Mutating an antibody Fv against a glyoxalase-like protein

Our target is a glyoxalase-like domain-containing protein from Micromonosporaceae: MSERFVIHLPVVANDLLSAQRLARVVAHWTHVLPQTEPGGATVSREDDQNVRHWVFCDRIMDGGRRCLLRPDHDGACSRRPGRR

We start from this antibody Fv, with its heavy chain (HC) and light chain (LC) each numbered sequentially: VH: EVQLVESGGGLVQPGGSLRLSCAASGFTISSYKMNWVRQAPGKGLEWVGEIDDIRSGGTTHYAESVKGRFTISRDDSKNSLYLQMNSLKTEDTAVYYCARNGQINTRRIILPTGLDPWGQGTTVTVSS VL: DIVMTQTPLSLSVTPGQPASISCKSSQSLVNSEGYTFLNWVLQKPGQSPQRLIYEASKRSSGVPDRFSGSGSGTDFTLKISRVEAEDVGVYYCMQLRKRSTFGQGTKLEIK

Predicted starting complex, target first:
Amino acid sequence: MSERFVIHLPVVANDLLSAQRLARVVAHWTHVLPQTEPGGATVSREDDQNVRHWVFCDRIMDGGRRCLLRPDHDGACSRRPGRR
Amino acid sequence: EVQLVESGGGLVQPGGSLRLSCAASGFTISSYKMNWVRQAPGKGLEWVGEIDDIRSGGTTHYAESVKGRFTISRDDSKNSLYLQMNSLKTEDTAVYYCARNGQINTRRIILPTGLDPWGQGTTVTVSS
Amino acid sequence: DIVMTQTPLSLSVTPGQPASISCKSSQSLVNSEGYTFLNWVLQKPGQSPQRLIYEASKRSSGVPDRFSGSGSGTDFTLKISRVEAEDVGVYYCMQLRKRSTFGQGTKLEIK
């Protein structure tokens, strides 16, 4: 039986938007790993971890897959991330 | 709909042990930070400890007054929270509540909103 | 730990009159994004505590609009515009900026 775990990765960035961009890069690199769920990634400030910021749109698309666009994207959900 | 029900309280001698249970319904307990809060007779509310949700690592934290003696755990298969109390003292006499840390989940952010709901409480009496 | 100090500790009010409860924290409860981590909790006689107000000013579902919260930083106020018999109980402020801590409680009674 598999258990569910979360890996916490400390990062240094200039601001929240930069940290979210870094998280998208990490999600890109880990996407090839079937054990990971990168669409569910969040970012928190180190001293404020009860507040979590979505890295991707949190909507579930038809078929049960998460949208991989930015949280406030325009238009329909997609698994093909845009430039931002 | 969303409920918490504590059980396992009773009378115990100083130095003894007791295990409290908190059954959750209407939500998945591992998705939320969960808390134990106690209230001594005639006194105010005192935070005892917490266990983080699974996405935050499931770590536990305790008030100094109980650290080393109390252990919080949860069993996801039973959707239940536990408080193991060892080396009990008379000052541990209280009604013990479990409480969920509520949250608002928006498209951008997940924000904590405080303890909601609370269980009905279970009474622990530590007396010779 | 963040210390929460309530005043008054006891309050006796004629029905229909306003009530006001103050809460002060030893540290700011506002994070860098402007969110405030202050709750008001009511414990009615013989009942479990219940959340009244979150984010300093937002009413929980089912809480009457005669209850209002205000304040920021370290100073917070709960107001009841017209006290009713069902409002009796002990009111606690609590913070969740760090490990949760509670004020001493304010007992509200009807004259």
């Amino acid at each position: 039986m598999s258990e569910r775990f979360v890996i916490h990765l400390p990062v240094v960035a200039n601001d929240l938007l930069s940290a979210q961009r870094l998280a998208r890069v990490v999600a890109h690199w880990t996407h090839v790993l079937p054990q990971t769920e990168p669409g569910g990634a969040t970012v928190s400030r180190e001293d404020d971890q009860n507040v979590r910021h979505w890295v991707f749109c949190d909507r579930i698309m038809d078929g049960g897959r998460r949208c991989l666009l930015r949280p406030d994207h325009d238009g329909a959900c997609s698994r093909r991330p845009g430039r931002r | 709909e969303v409920q918490l029900v504590e059980s396992g309280g009773g009378l115990v001698q100083p130095g003894g042990s007791l295990r409290l249970s908190c059954a959750a319904s209407g939500f998945t307990i591992s998705s939320y930070k969960m808390n134990w809060v106690r209230q001594a007779p005639g006194k105010g509310l005192e935070w005892v400890g917490e266990i983080d949700d699974i996405r935050s690592g499931g770590t536990t934290h305790y008030a100094e007054s109980v650290k080393g003696r109390f252990t919080i755990s949860r069993d996801d298969s039973k959707n239940s929270l536990y408080l193991q109390m060892n080396s009990l003292k008379t000052e541990d006499t209280a009604v013990y509540y479990c409480a969920r840390n509520g949250q608002i989940n928006t498209r951008r952010i997940i924000l904590p909103t405080g303890l909601d709901p609370w269980g009905q409480g279970t009474t622990v009496t530590v007396s010779s | 730990d963040i210390v929460m100090t309530q005043t008054p500790l006891s309050l006796s009010v004629t029905p229909g009159q306003p009530a006001s409860i103050s809460c002060k924290s030893s540290q700011s409860l506002v994070n860098s994004e402007g969110y405030t981590f202050l709750n008001w909790v009511l414990q009615k006689p013989g009942q479990s505590p219940q959340r009244l107000i979150y984010e300093a000013s937002k009413r929980s579902s089912g809480v009457p609009d005669r209850f209002s919260g205000s304040g920021s930083g370290t100073d917070f106020t709960l107001k009841i515009s017209r006290v009713e018999a069902e409002d009796v109980g002990v009111y606690y402020c609590m913070q969740l900026r760090k490990r949760s801590t509670f004020g001493q409680g304010t007992k509200l009674e009807i004259k």

Every structure here is computed rather than measured, so take each effect on binding as a prediction.

The first design changes LC Phe37 to Leu. In the starting antibody, our baseline, this ring in CDR-L1 rests against the target's Val51. After the mutation, the predicted affinity is much lower, and we keep Phe. The model cannot place this variant reliably, but a plausible reading is that the smaller, branched leucine fails to fill the space beside that valine.

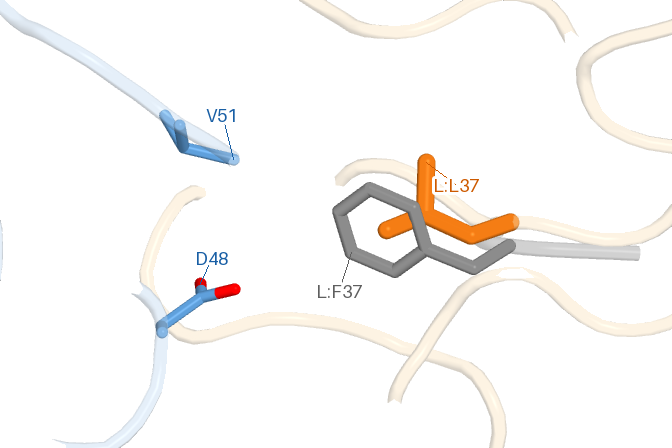
LC Phe37 to Leu, with the old side chain in gray, the new one in orange, and the target's Asp48 and Val51 in blue. These views use one predicted model apiece and draw its polar contacts as dashes; the text counts only contacts that most of the models share.

Next we pair HC Lys33 to His with LC Glu33 to Tyr. The lysine hydrogen bonds to the target's Asn50, while the glutamate forms a salt bridge with target Arg45 and a hydrogen bond with target His53. Per the model, binding moves downward, so the baseline stands. Again there is no trustworthy structure. Both mutations could disturb polar contacts, and we cannot divide the blame.

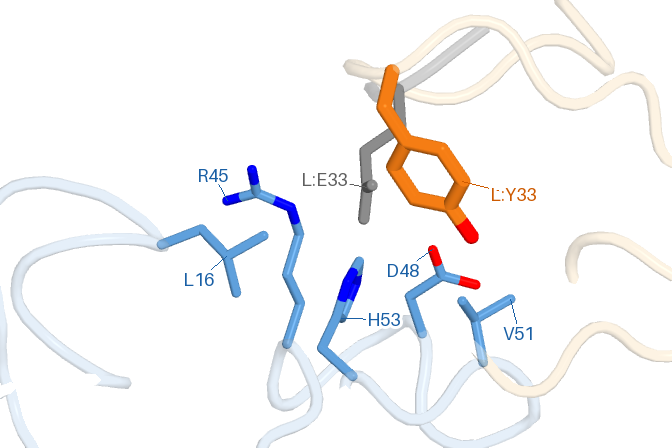
LC Glu33 to Tyr, shown with target residues including Arg45, Asp48 and His53.

Now take HC Arg108 to Tyr, in CDR-H3. The arginine pairs backbone to backbone with the target's Trp54 and makes a salt bridge to its Asp72. This variant is predicted to bind better, and it becomes the baseline. Tyrosine keeps the backbone bond and lies against both Pro71 and Asp72 of the target. HC Arg107 also loses a close approach to target Arg59. Aromatic rings sit well on proline, and that packing, perhaps with less charge repulsion, seems to outweigh the salt bridge.

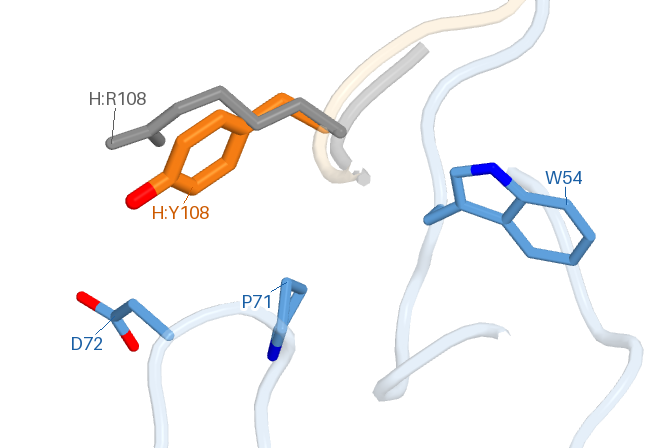
HC Arg108 to Tyr, with the target's Trp54, Pro71 and Asp72.

The next design combines HC Ile54 to Phe, in CDR-H2, with HC Asn105 to Val, in CDR-H3. The isoleucine only grazes the target's Arg4 and Val6, and the asparagine touches and hydrogen bonds to its Trp54. Together the mutations yield a tighter predicted binder, and we carry both forward. Phenylalanine now presses against the residues that isoleucine grazed, while valine stays on the tryptophan without the hydrogen bond. Elsewhere, LC Lys98 bonds to the backbone of target Asp47, and HC Arg55 no longer sits close to target Arg52. Better nonpolar packing is a likely reason, though neither mutation can be credited alone.

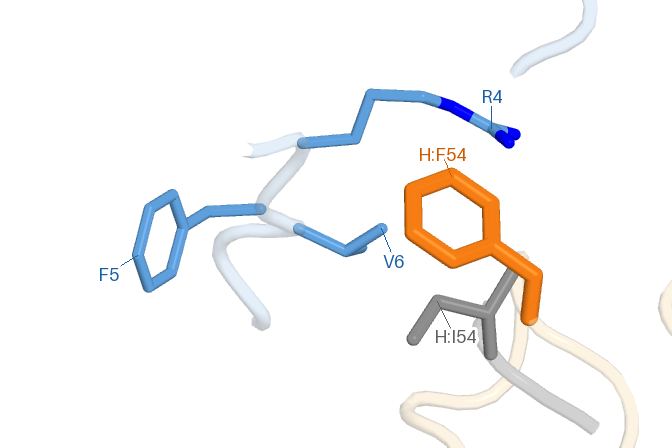
HC Ile54 to Phe, with the target's Arg4, Phe5 and Val6.

Back in CDR-L1, consider LC Asn31 to Asp. The asparagine lies against the target's Asp48 and hydrogen bonds to it. On this prediction, the mutation would make binding far weaker, so Asn stays. Aspartate still touches the same partner, but the hydrogen bond is gone. The shape has hardly changed, so the likely cost is replacing a hydrogen bond donor with a negative charge right beside another.

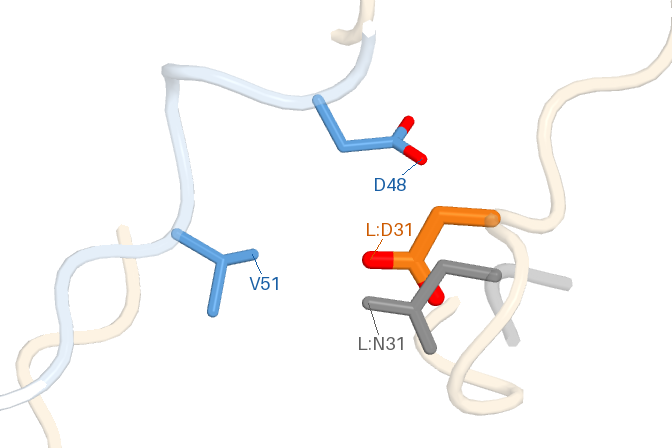
LC Asn31 to Asp, with the target's Asp48 and Val51.

What about HC Asp53 to Trp? This CDR-H2 aspartate forms a salt bridge with the target's Arg52. After the mutation, the computed affinity is lower, and we keep Asp. Tryptophan leans on that arginine, and HC Pro112 picks up contact with target Val51, but the added packing apparently does not repay the lost charge pair.

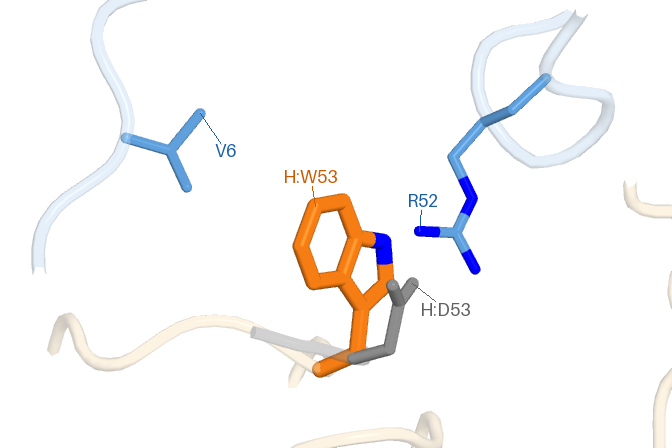
HC Asp53 to Trp, with the target's Val6 and Arg52.

We turn to HC Pro112 to Asn, in CDR-H3, where the proline rests on the target's Asn50. Per the model, binding moves upward, and this is our new baseline. The new residue still touches target Asn50 and now hydrogen bonds to it through both backbone and side chain. LC Phe37 reaches it too, although HC Gln103 loses a bond to target Arg52. Proline has no backbone NH to donate, so replacing it probably lets the loop extend its backbone pairing with the target.

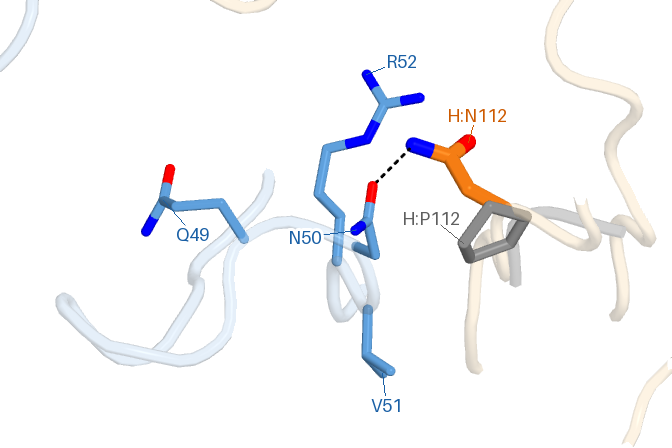
HC Pro112 to Asn, with the target's Gln49, Asn50, Val51 and Arg52.

Now HC Lys33 to His comes together with HC Tyr108 to Met. The lysine bonds to the target's Asn50, and the tyrosine covers its Pro71 and Asp72. For this variant, the modelled interface binds worse, and we take neither mutation. Histidine loses the bond and merely brushes target Gln49, while methionine keeps the tyrosine's partners. Hydrogen bonds elsewhere come and go. The shorter reach of histidine or the loss of the tyrosine ring could each be responsible.

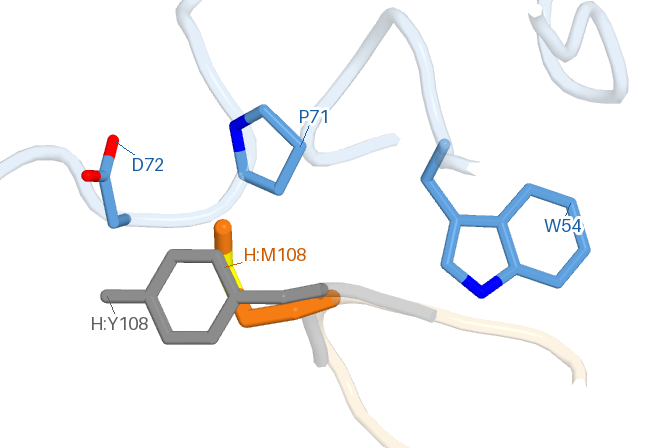
HC Tyr108 to Met, with the target's Trp54, Pro71 and Asp72.

Another design joins HC Arg55 to Leu with HC Leu111 to Tyr. The arginine bonds to the backbone of the target's Gly39 but sits near its positively charged Arg4 and Arg66. HC Leu111 hardly reaches target Asn50 and Val51. The pair yields a looser predicted binder, and we set it aside. The new tyrosine settles on target Val51, but the new leucine only skims target Val6 and His8, and LC Glu33 stops packing against target Arg45. Losing the arginine's hydrogen bond may cost more than relieving the repulsion gains, though the tyrosine could also be at fault.

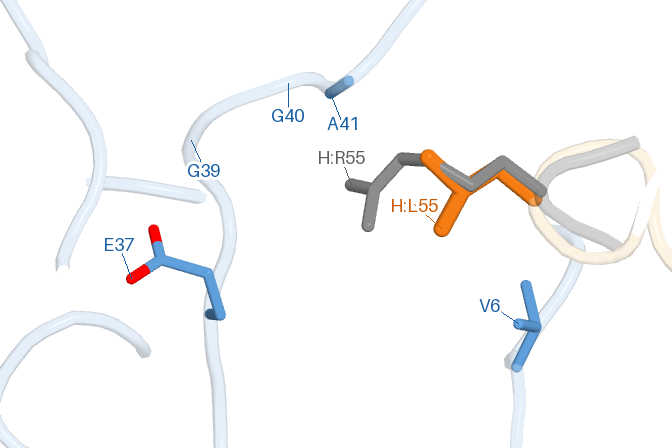
HC Arg55 to Leu, with target residues including Val6, Gly39 and Gly40.

Next is HC Ile110 to Tyr. This CDR-H3 isoleucine pairs its backbone with the target's Arg52 and nestles against both that residue and target Trp54. On this prediction, binding would be much weaker, so Ile remains. Tyrosine keeps the backbone pairing and adds a hydrogen bond to the arginine, but loses the tryptophan. CDR-H2 contacts also rearrange, with HC Arg55 leaving target Gly39 for target Trp54 and Asp58. The site seems to need a compact hydrophobic side chain more than extra polar contacts.

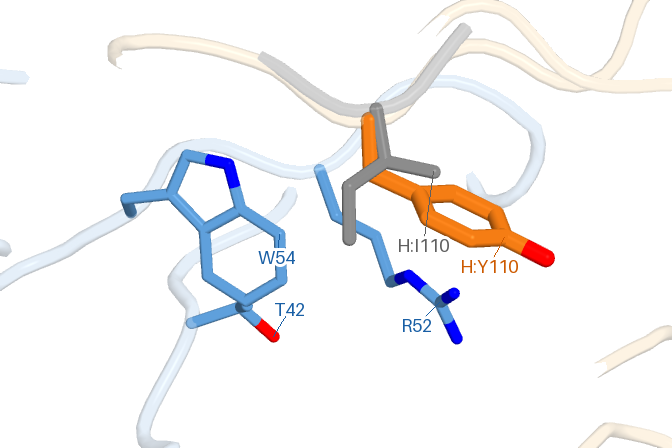
HC Ile110 to Tyr, with the target's Thr42, Arg52 and Trp54.

In CDR-H2, we try HC Gly57 to Ile. The glycine's backbone hydrogen bonds to the target's His8. After the mutation, the expected affinity is lower, and Gly stays. Isoleucine keeps that bond and adds packing with target Val6 and His8. However, HC Arg55 and HC Ser56 lose their hydrogen bonds to the target, and the former comes close to target Arg52. Glycine may permit a loop shape that serves its neighbours.

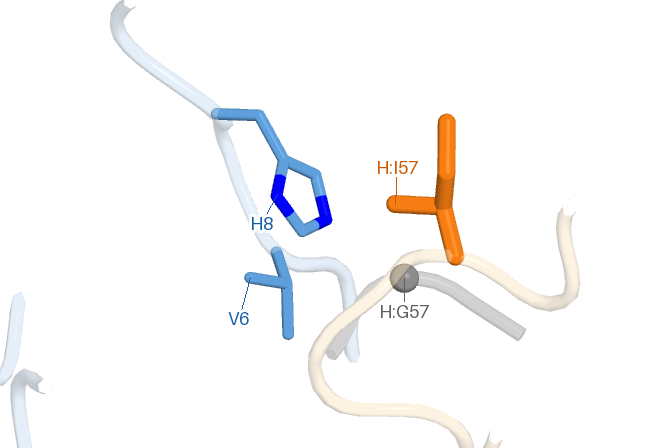
HC Gly57 to Ile, with the target's Val6 and His8.

Now consider LC Glu33 to Asp. The glutamate makes a salt bridge with the target's Arg45, bonds to its His53 and lies near its Asp48. Per the model, binding moves neither clearly up nor down, and the baseline is unchanged. The shorter aspartate keeps the histidine bond but loses the salt bridge. LC Ser32 gains a hydrogen bond to target Arg45, which may compensate.

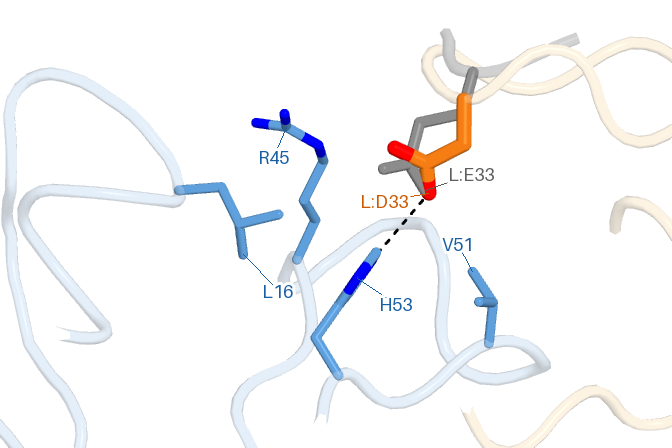
LC Glu33 to Asp, with the target's Leu16, Arg45, Val51 and His53.

Then we have HC Arg55 to Ser with HC Tyr108 to Lys. Recall that the arginine bonds to the target's Gly39 and the tyrosine lies on its Pro71 and Asp72. This variant is predicted to bind worse, and we keep neither mutation. Serine bonds to target Arg52 instead, while lysine holds the backbone bond to target Trp54 but gives up the tyrosine's packing. Either lost contact could explain the drop.

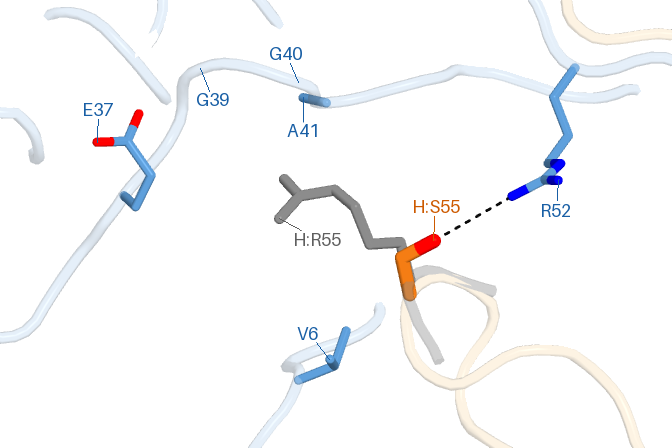
HC Arg55 to Ser, with target residues including Val6, Gly39 and Arg52.

In CDR-L3, we change LC Arg97 to Lys. The arginine forms a salt bridge with the target's Asp48 and bonds to the backbone of its Asp47. The mutation yields a predicted binder roughly equivalent to the baseline, which we retain. Lysine loses both interactions and only just reaches target Asn50. HC Lys33 and LC Lys98 lose hydrogen bonds too, and LC Phe37 comes off target Val51. The contacts do not explain why so little changes.

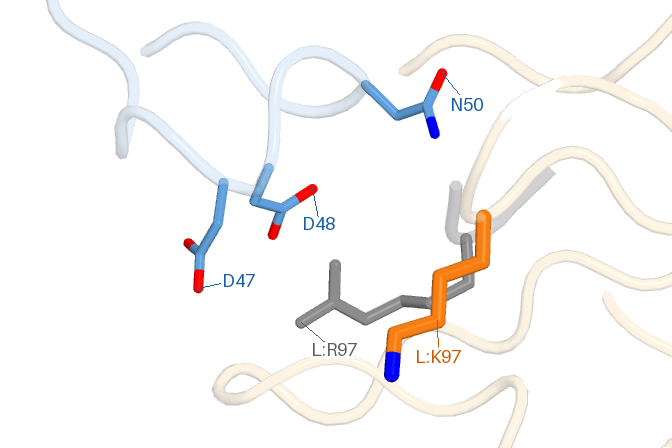
LC Arg97 to Lys, with the target's Asp47, Asp48 and Asn50.

Now take HC Tyr108 to Thr, which on its own replaces the ring lying on the target's Pro71 and Asp72. On this prediction, binding would be weaker, so Tyr stays. Threonine preserves the backbone bond to target Trp54 but reaches neither of the ring's partners, and HC Arg55 loses its bond to target Gly39. This suggests that side chain packing here matters beyond the backbone pairing.

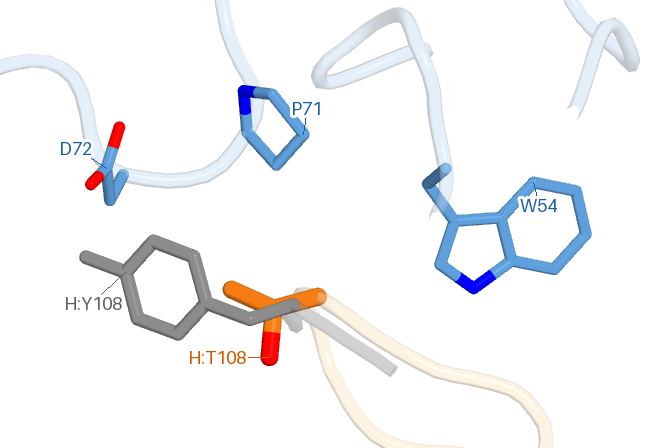
HC Tyr108 to Thr, with the target's Trp54, Pro71 and Asp72.

The best design overall carries HC Ile54 to Phe, HC Asn105 to Val, HC Arg108 to Tyr and HC Pro112 to Asn, and is predicted to bind far better than the start. Here is its sequence: VH: EVQLVESGGGLVQPGGSLRLSCAASGFTISSYKMNWVRQAPGKGLEWVGEIDDFRSGGTTHYAESVKGRFTISRDDSKNSLYLQMNSLKTEDTAVYYCARNGQIVTRYIILNTGLDPWGQGTTVTVSS VL: DIVMTQTPLSLSVTPGQPASISCKSSQSLVNSEGYTFLNWVLQKPGQSPQRLIYEASKRSSGVPDRFSGSGSGTDFTLKISRVEAEDVGVYYCMQLRKRSTFGQGTKLEIK

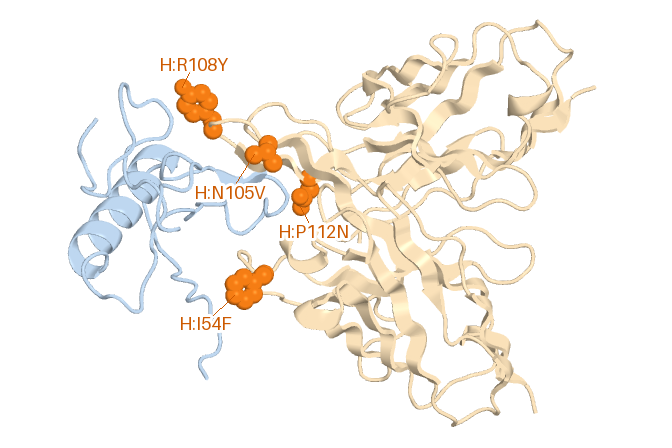
The whole final complex, with the target in pale blue, the binder in pale orange and the side chains that differ from the start as orange spheres.

So what does this target want? The predictions favor a CDR-H3 that pairs its backbone with the target's Asn50, Arg52 and Trp54. Along that loop they favor an aromatic ring at HC 108, a compact hydrophobic isoleucine at HC 110, and an asparagine at HC 112 that bonds through both backbone and side chain. Nonpolar HC Phe54 and HC Val105 are favored as a pair.

Around that core, the predictions favor an acid at HC 53 facing target Arg52, glycine at HC 57, a neutral hydrogen bond donor at LC 31 and an aromatic ring at LC 37. LC 33 and LC 97 tolerate the similar residues tried, which keep their charge. Above all, the predictions argue against a negative charge at LC 31 beside target Asp48, shrinking the ring at LC 37 to leucine, and putting a bulky polar ring at HC 110.